The starting design is a nanobody (VHH) that sits against helices and adjoining loops of a BTB domain-containing protein from the Colletotrichum orchidearum species complex. All structures and binding effects described here are computed, not measured.

Target sequence: MGNSKTTPRPMAKTCDETATPPGEVPAAVTAASLIEIPIDPDGDLILRAGSELEGAEKAFRVCSNAMRRSSVVWKKMLFGPFKESKPGSGPWIVDLPEDDPRGLEVLLRIIQTNYSKDPPKLSLTELYHLMQLANKYDMISIIPPATASTWVQVVKNLSAKDTAKGSVLAKVLYIAWELG

Starting nanobody: EVQLLESGGGLVQPGGSLRLSCAASGRTFSRHEIGWFRQAPGKGREFVATIFWALGLTYYGDSVKGRFTISRDNSKNTAYLQMNSLRAEDTAVYYCAAERPDTWDWWEDEGDAYWGQGTQVTVSS

Backbone model:
Amino acid sequence: MGNSKTTPRPMAKTCDETATPPGEVPAAVTAASLIEIPIDPDGDLILRAGSELEGAEKAFRVCSNAMRRSSVVWKKMLFGPFKESKPGSGPWIVDLPEDDPRGLEVLLRIIQTNYSKDPPKLSLTELYHLMQLANKYDMISIIPPATASTWVQVVKNLSAKDTAKGSVLAKVLYIAWELG
Amino acid sequence: EVQLLESGGGLVQPGGSLRLSCAASGRTFSRHEIGWFRQAPGKGREFVATIFWALGLTYYGDSVKGRFTISRDNSKNTAYLQMNSLRAEDTAVYYCAAERPDTWDWWEDEGDAYWGQGTQVTVSS
Repeated sequence: MGNSKTTPRPMAKTCDETATPPGEVPAAVTAASLIEIPIDPDGDLILRAGSELEGAEKAFRVCSNAMRRSSVVWKKMLFGPFKESKPGSGPWIVDLPEDDPRGLEVLLRIIQTNYSKDPPKLSLTELYHLMQLANKYDMISIIPPATASTWVQVVKNLSAKDTAKGSVLAKVLYIAWELG
Repeated sequence: EVQLLESGGGLVQPGGSLRLSCAASGRTFSRHEIGWFRQAPGKGREFVATIFWALGLTYYGDSVKGRFTISRDNSKNTAYLQMNSLRAEDTAVYYCAAERPDTWDWWEDEGDAYWGQGTQVTVSS
């Protein structure tokens, strides 16, 4: 048996204290405090989304194990040998600069069961961005069937309108295909 | 069942470069983590590099970081290992591996994988 646990040892890299000194940030940006949204107030992980997008960046406190259970992509990213895994010391913060904060928030609340009843209503554009994120993180299957049915009906109603246009119709078709 | 076909091995001088390819047949790689491992004579198998199927996540063994680059092209069902600045200690049989579905601890344990037959890389003057 030449194959032992020591052959693949990338997990040891999560404790590298020299891995990422905080980069210099523009003075005008770092003074703004980023309000933490406690999806799980007892969570061990902070996701910061949207810094490269128009609109407000948001930070979400979440449970890392809920992320792991929701998606093999989150599981590999957060619990594999990658830089996003838990650091050896200090807070666990993962930057998601290209991810839409609104769509991410809805998905995070779904996996934490934070909605006391139905999730909030979403515009077509919000739902489209959410579906792009769900696909990116392999989270389509965690959308509850009743929620998925509701969203499918909304996009069907939009596609039946006489005013449906090319970009609207493309979004409708994408959403219906992913949920359908 | 995935069958893996490595190619690109050979004899190269120190400081030279080689590019290894790992092509899948029978099934697509699109949802498999792909890794490269190597085994020098008389030694155990050593991790070289891995690439996950989403988000462009890669990781490298300390002995090759900075010199080797792993990549994948899912449209060609192929993964690559670009090896630069080769040294005598890189001499080994290089194996491509694909993670079996549902393997949770592929990294920490002796997880199951589909393995290629290996390709010889020899770095010698």

Residues are numbered sequentially along each chain, not by an antibody scheme. The binder's CDR2 lays mostly hydrophobic side chains over target Val73, Met77, Pro81 and Phe82. Binder Glu33 (CDR1) and Glu99 (CDR3) form salt bridges with target Lys76. Each step mutates the parent sequence, meaning the best design so far.

## Step 1: L57I/T103W/W104E

Binder Leu57 rests on target Met77 and Phe82. In CDR3, Thr103 has no lasting contact and Trp104 leans on target Lys75. In terms of binding, L57I/T103W/W104E presumably makes the nanobody far inferior to the parent sequence. The variant cannot be placed reliably on the target, so no contacts explain the loss.

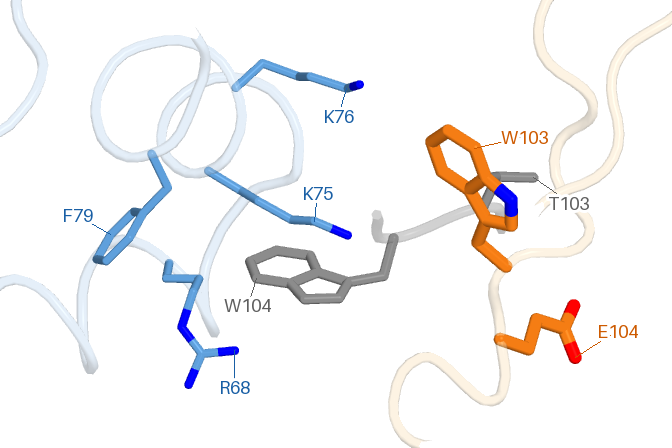
W104E and T103W near target Lys75 and Phe79, with old side chains gray, new ones orange and target residues blue. Each close-up shows one of several predicted models, with close polar atoms joined by dashes; the text goes by what most predictions agree on, which may be fewer bonds.

## Step 2: E33D/E108T

Binder Glu33 pairs with target Lys76, while Glu108 in CDR3 only grazes target Lys5. Carrying E33D/E108T, the binder is expected to attach far less firmly. No dependable pose emerges. The shorter aspartate may fall short of the lysine, but E108T could also matter.

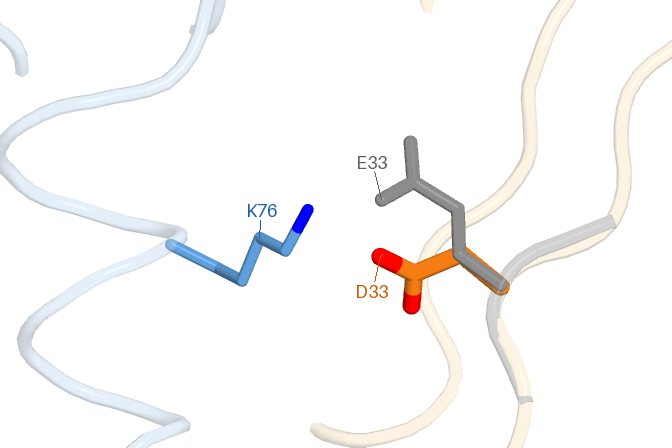
E33D beside target Lys76.

## Step 3: F52H/L57I

In CDR2, Phe52 lies against target Val73 and Lys76, and Leu57 against target Met77 and Phe82. Put simply, F52H/L57I is predicted to make this binder stick far less tightly. Its placement is uncertain. A more polar ring or a differently branched side chain may fit this hydrophobic patch poorly.

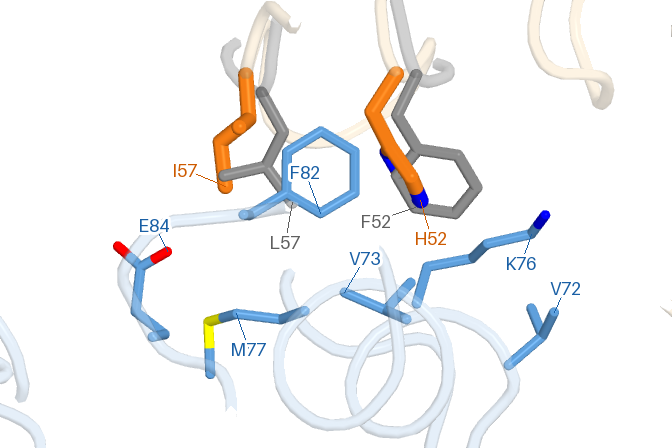
F52H and L57I near target Val73, Lys76, Met77 and Phe82.

## Step 4: R31T/F52L/W107T

Arg31 in CDR1 forms a salt bridge with target Asp138, binder Phe52 meets target Val73 and Lys76, and Trp107 in CDR3 covers target Pro81. R31T/F52L/W107T yields a binder modelled to grip more firmly, and it becomes the parent sequence.

In a shifted pose, binder Leu52 contacts target Lys76, Met77 and Phe82, while neither new threonine holds a steady contact. Binder His32 now touches target Val72 and Lys76 and hydrogen-bonds to Asp138. Binder Trp53 leaves target Val73, and Trp104 loosens from target Lys75. Leucine plausibly suits the hydrophobic patch, though the gain belongs to the mutations as a set.

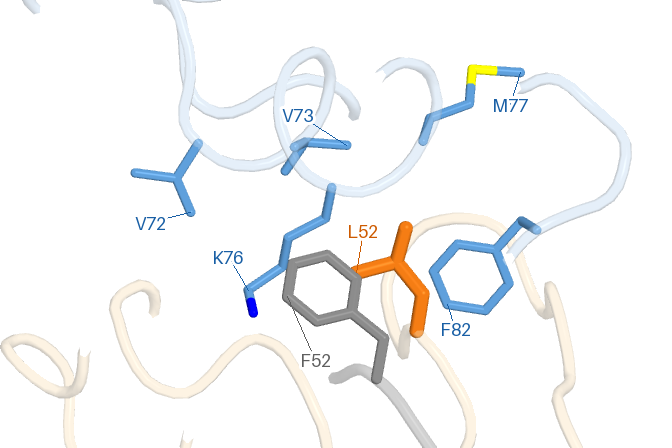
F52L among target Lys76, Met77 and Phe82.

## Step 5: L55K/Y59N

In CDR2, Leu55 nestles among target Val73, Met77, Lys136 and Tyr137, and Tyr59 covers target Pro81 and Phe82. Owing to L55K/Y59N, the complex is predicted to weaken greatly. No convincing arrangement is found. Lysine would put a positive charge in a largely nonpolar site near target Lys136, and asparagine gives up a ring, so either could be costly.

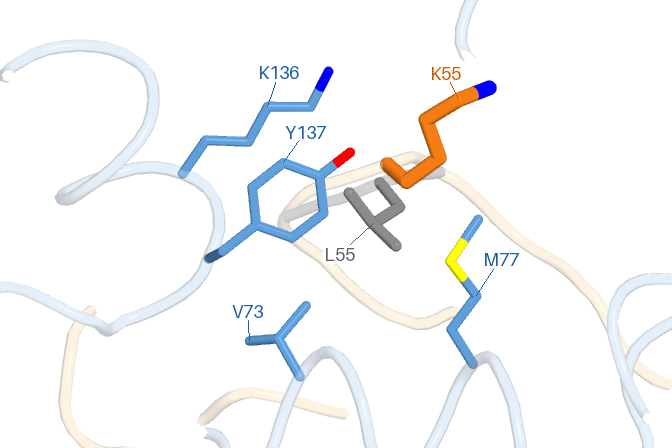
L55K among target Val73, Met77, Lys136 and Tyr137.

## Step 6: W104L/W106F

Trp104 and Trp106 in CDR3 only brush target Lys75 and Lys76, respectively. For predicted binding, W104L/W106F leaves the nanobody far behind the parent sequence. The variant has no trustworthy pose, and such light contacts do not explain so large a loss.

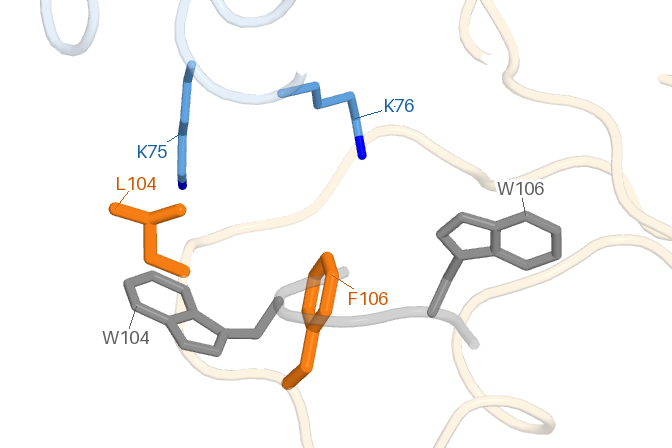
W104L and W106F near target Lys75 and Lys76.

## Step 7: Y59H/W104Q

Binder Tyr59 sits on target Pro81 and Phe82, and binder Trp104 skims target Lys75. Carrying Y59H/W104Q, the binder is expected to attach more firmly, so both mutations are kept.

The pose adjusts, and binder His59 retains the packing while adding a hydrogen bond to the backbone of target Pro81. Binder Gln104 still hardly reaches target Lys75. The new bond is a likely contributor, although neither mutation is tested alone.

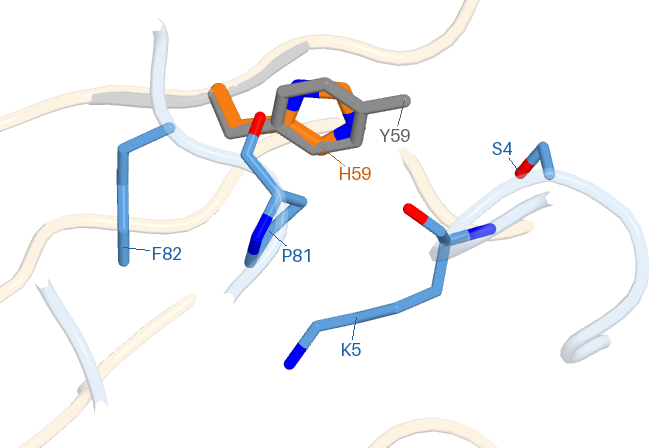
Y59H beside target Pro81 and Phe82.

## Step 8: E99F/T107M

Binder Glu99 pairs with target Lys76, whereas binder Thr107 has no regular partner. In short, E99F/T107M is computed to make the binder stick far less tightly. Neither new side chain engages steadily, the binder moves, and its His32 leaves target Val72 and Lys76. Losing the salt bridge probably contributes.

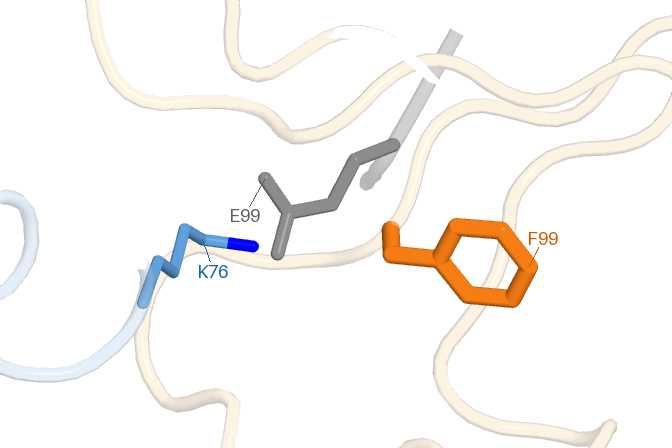
E99F near target Lys76.

## Step 9: E33D/L57Y/E99Y

Binder Glu33 and Glu99 both bridge to target Lys76, and binder Leu57 touches target Met77, Phe82 and Glu84. E33D/L57Y/E99Y yields a binder predicted to grip far less firmly than the parent sequence. With no reliable pose, disturbed charge pairing and crowding by binder Tyr57 remain conjectures.

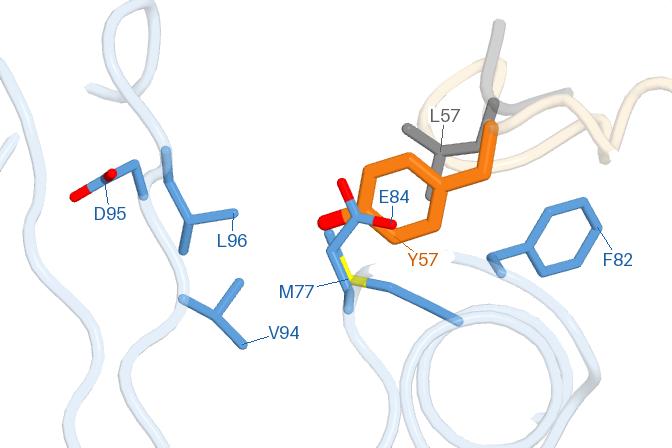
L57Y near target Met77, Phe82 and Glu84.

## Step 10: E99D/Q104D

Binder Glu99 forms a salt bridge with target Lys76, and binder Gln104 only grazes target Lys75. Owing to E99D/Q104D, the modelled complex strengthens, and this variant becomes the parent sequence.

Binder Asp99 keeps its bridge, and Asp104 forms another with target Lys75. As the pose shifts, binder Thr31, Pro101 and Asp105 settle on target Asp138, Val72 and Pro81, respectively. Binder His32 loses its packing against target Val72 and Lys76, as does binder Glu33 against that lysine. Giving each neighbouring lysine an acidic partner is a plausible source of the gain.

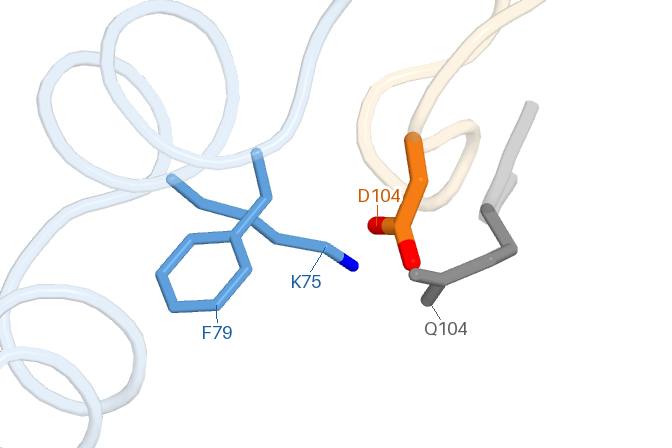
Q104D near target Lys75 and Phe79.

## Step 11: T50L/P101I

Thr50 in CDR2 touches target Phe82, and Pro101 in CDR3 touches target Val72. In terms of computed binding, T50L/P101I makes the nanobody far inferior to the parent sequence.

Both contacts persist, and binder Ile101 also reaches target Val73 and Lys76. The pose moves, however, and binder Glu33 replaces Asp99 as that lysine's partner. Binder Thr31 and Glu33 leave target Asp138 and Phe82, respectively. The added bulk may push CDR3 out of position.

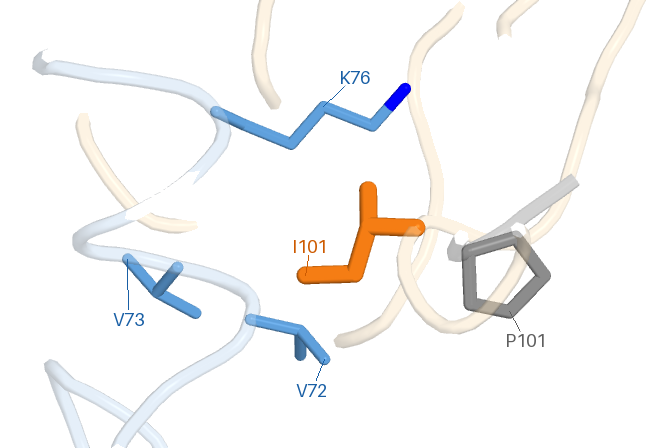
P101I beside target Val72, Val73 and Lys76.

## Step 12: L52D/L57W/D99E

Binder Leu52 and Leu57 share target Met77 and Phe82, and binder Asp99 pairs with target Lys76. Carrying L52D/L57W/D99E, the binder is expected to attach far less firmly. It finds no definite placement. Glutamate served at binder position 99 earlier, so suspicion falls mainly on the charge and bulk brought to the hydrophobic patch.

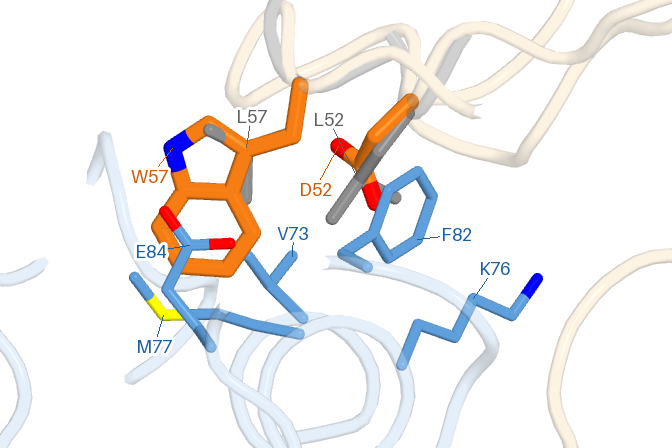
L57W and L52D near target Lys76, Met77, Phe82 and Glu84.

## Step 13: D99N/P101L

Binder Asp99 bridges to target Lys76, and binder Pro101 rests on target Val72. Put simply, D99N/P101L is predicted to make this binder stick less tightly.

The binder's neutral Asn99 holds no steady contact, while Leu101 spans target Val72, Val73 and Lys76. Binder Glu33 and Asp104 turn to that lysine, leaving target Phe82 and Lys75, and binder Asp105 leaves target Pro81. The replacement bridges apparently do not repay these losses.

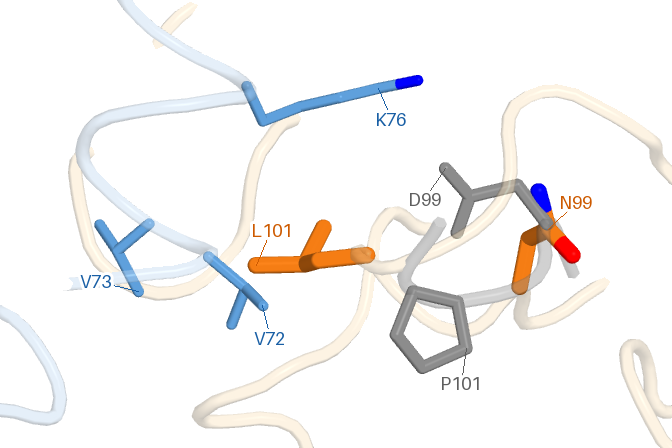
P101L and D99N beside target Val72, Val73 and Lys76.

## Step 14: L55G/L57A/T107N

Binder Leu55 and Leu57 cover the surface around target Met77, and binder Thr107 now touches target Pro81. L55G/L57A/T107N yields a binder modelled to grip far less firmly. Its position cannot be established, but trimming both leucines probably removes much of the hydrophobic contact.

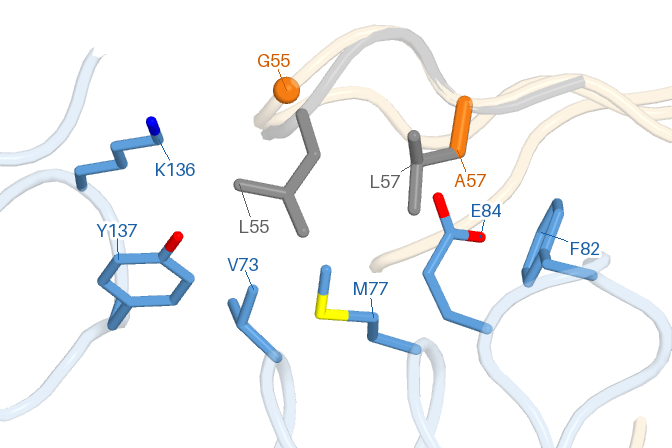
L55G and L57A near target Val73, Met77, Phe82 and Tyr137.

## Step 15: P101Y/D105G

Binder Pro101 meets target Val72, and binder Asp105 lies along target Gly80 and Pro81. Owing to P101Y/D105G, the complex is predicted to weaken greatly.

Neither new residue keeps a steady contact. In the altered pose, binder Thr107 leaves target Pro81, while binder Glu33 packs against and pairs with target Lys76. Removing proline and adding glycine may make CDR3 too flexible.

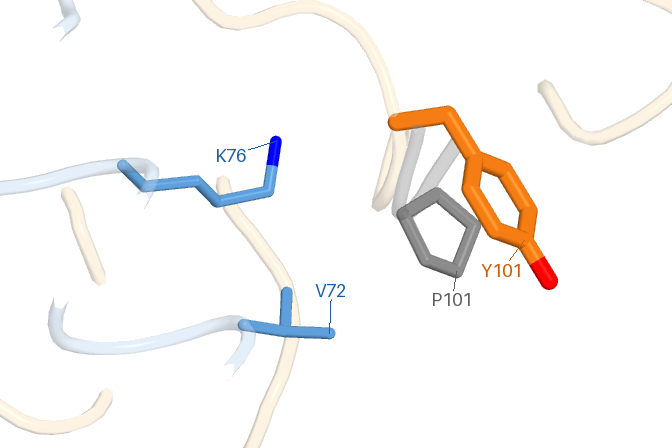
P101Y near target Val72 and Lys76.

## What this target wants

The best design comes from step 10 and is predicted to bind far better than the start. It carries R31T/F52L/Y59H/E99D/W104D/W107T.

Final nanobody: EVQLLESGGGLVQPGGSLRLSCAASGRTFSTHEIGWFRQAPGKGREFVATILWALGLTHYGDSVKGRFTISRDNSKNTAYLQMNSLRAEDTAVYYCAADRPDTDDWTEDEGDAYWGQGTQVTVSS

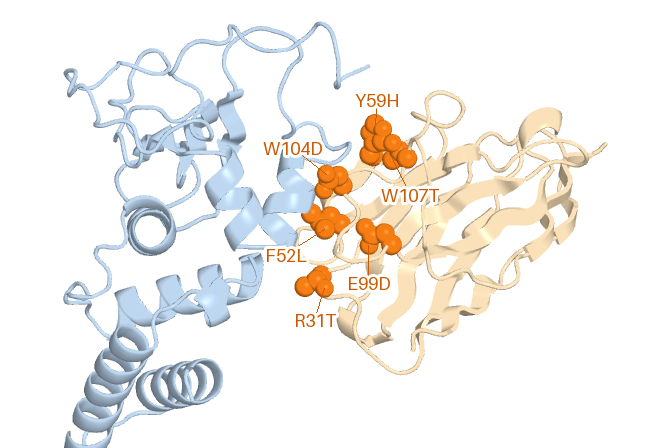
The final complex, with the target pale blue, the binder pale orange and side chains that differ from the start as orange spheres.

The predictions favor a hydrophobic CDR2, with leucines at binder positions 52, 55 and 57 covering target Val73, Met77, Phe82 and Tyr137. At binder position 59, they favor a ring that can also hydrogen-bond to the backbone of target Pro81.

In CDR3, they favor aspartates at 99 and 104, facing target Lys76 and Lys75, with proline at 101 against target Val72. Binder Asp105 and Thr107 line target Pro81, and backbone hydrogen bonds from binder Thr31, Arg100 and Asp102 add to the hold on the lysines.

Because every step combines mutations, these preferences are inferences. With that caution, the predictions argue against charging, shrinking or enlarging the binder's CDR2 leucines, swapping its Leu57 for isoleucine, shortening its Glu33, removing the acid at 99, or replacing its Pro101 with a larger side chain.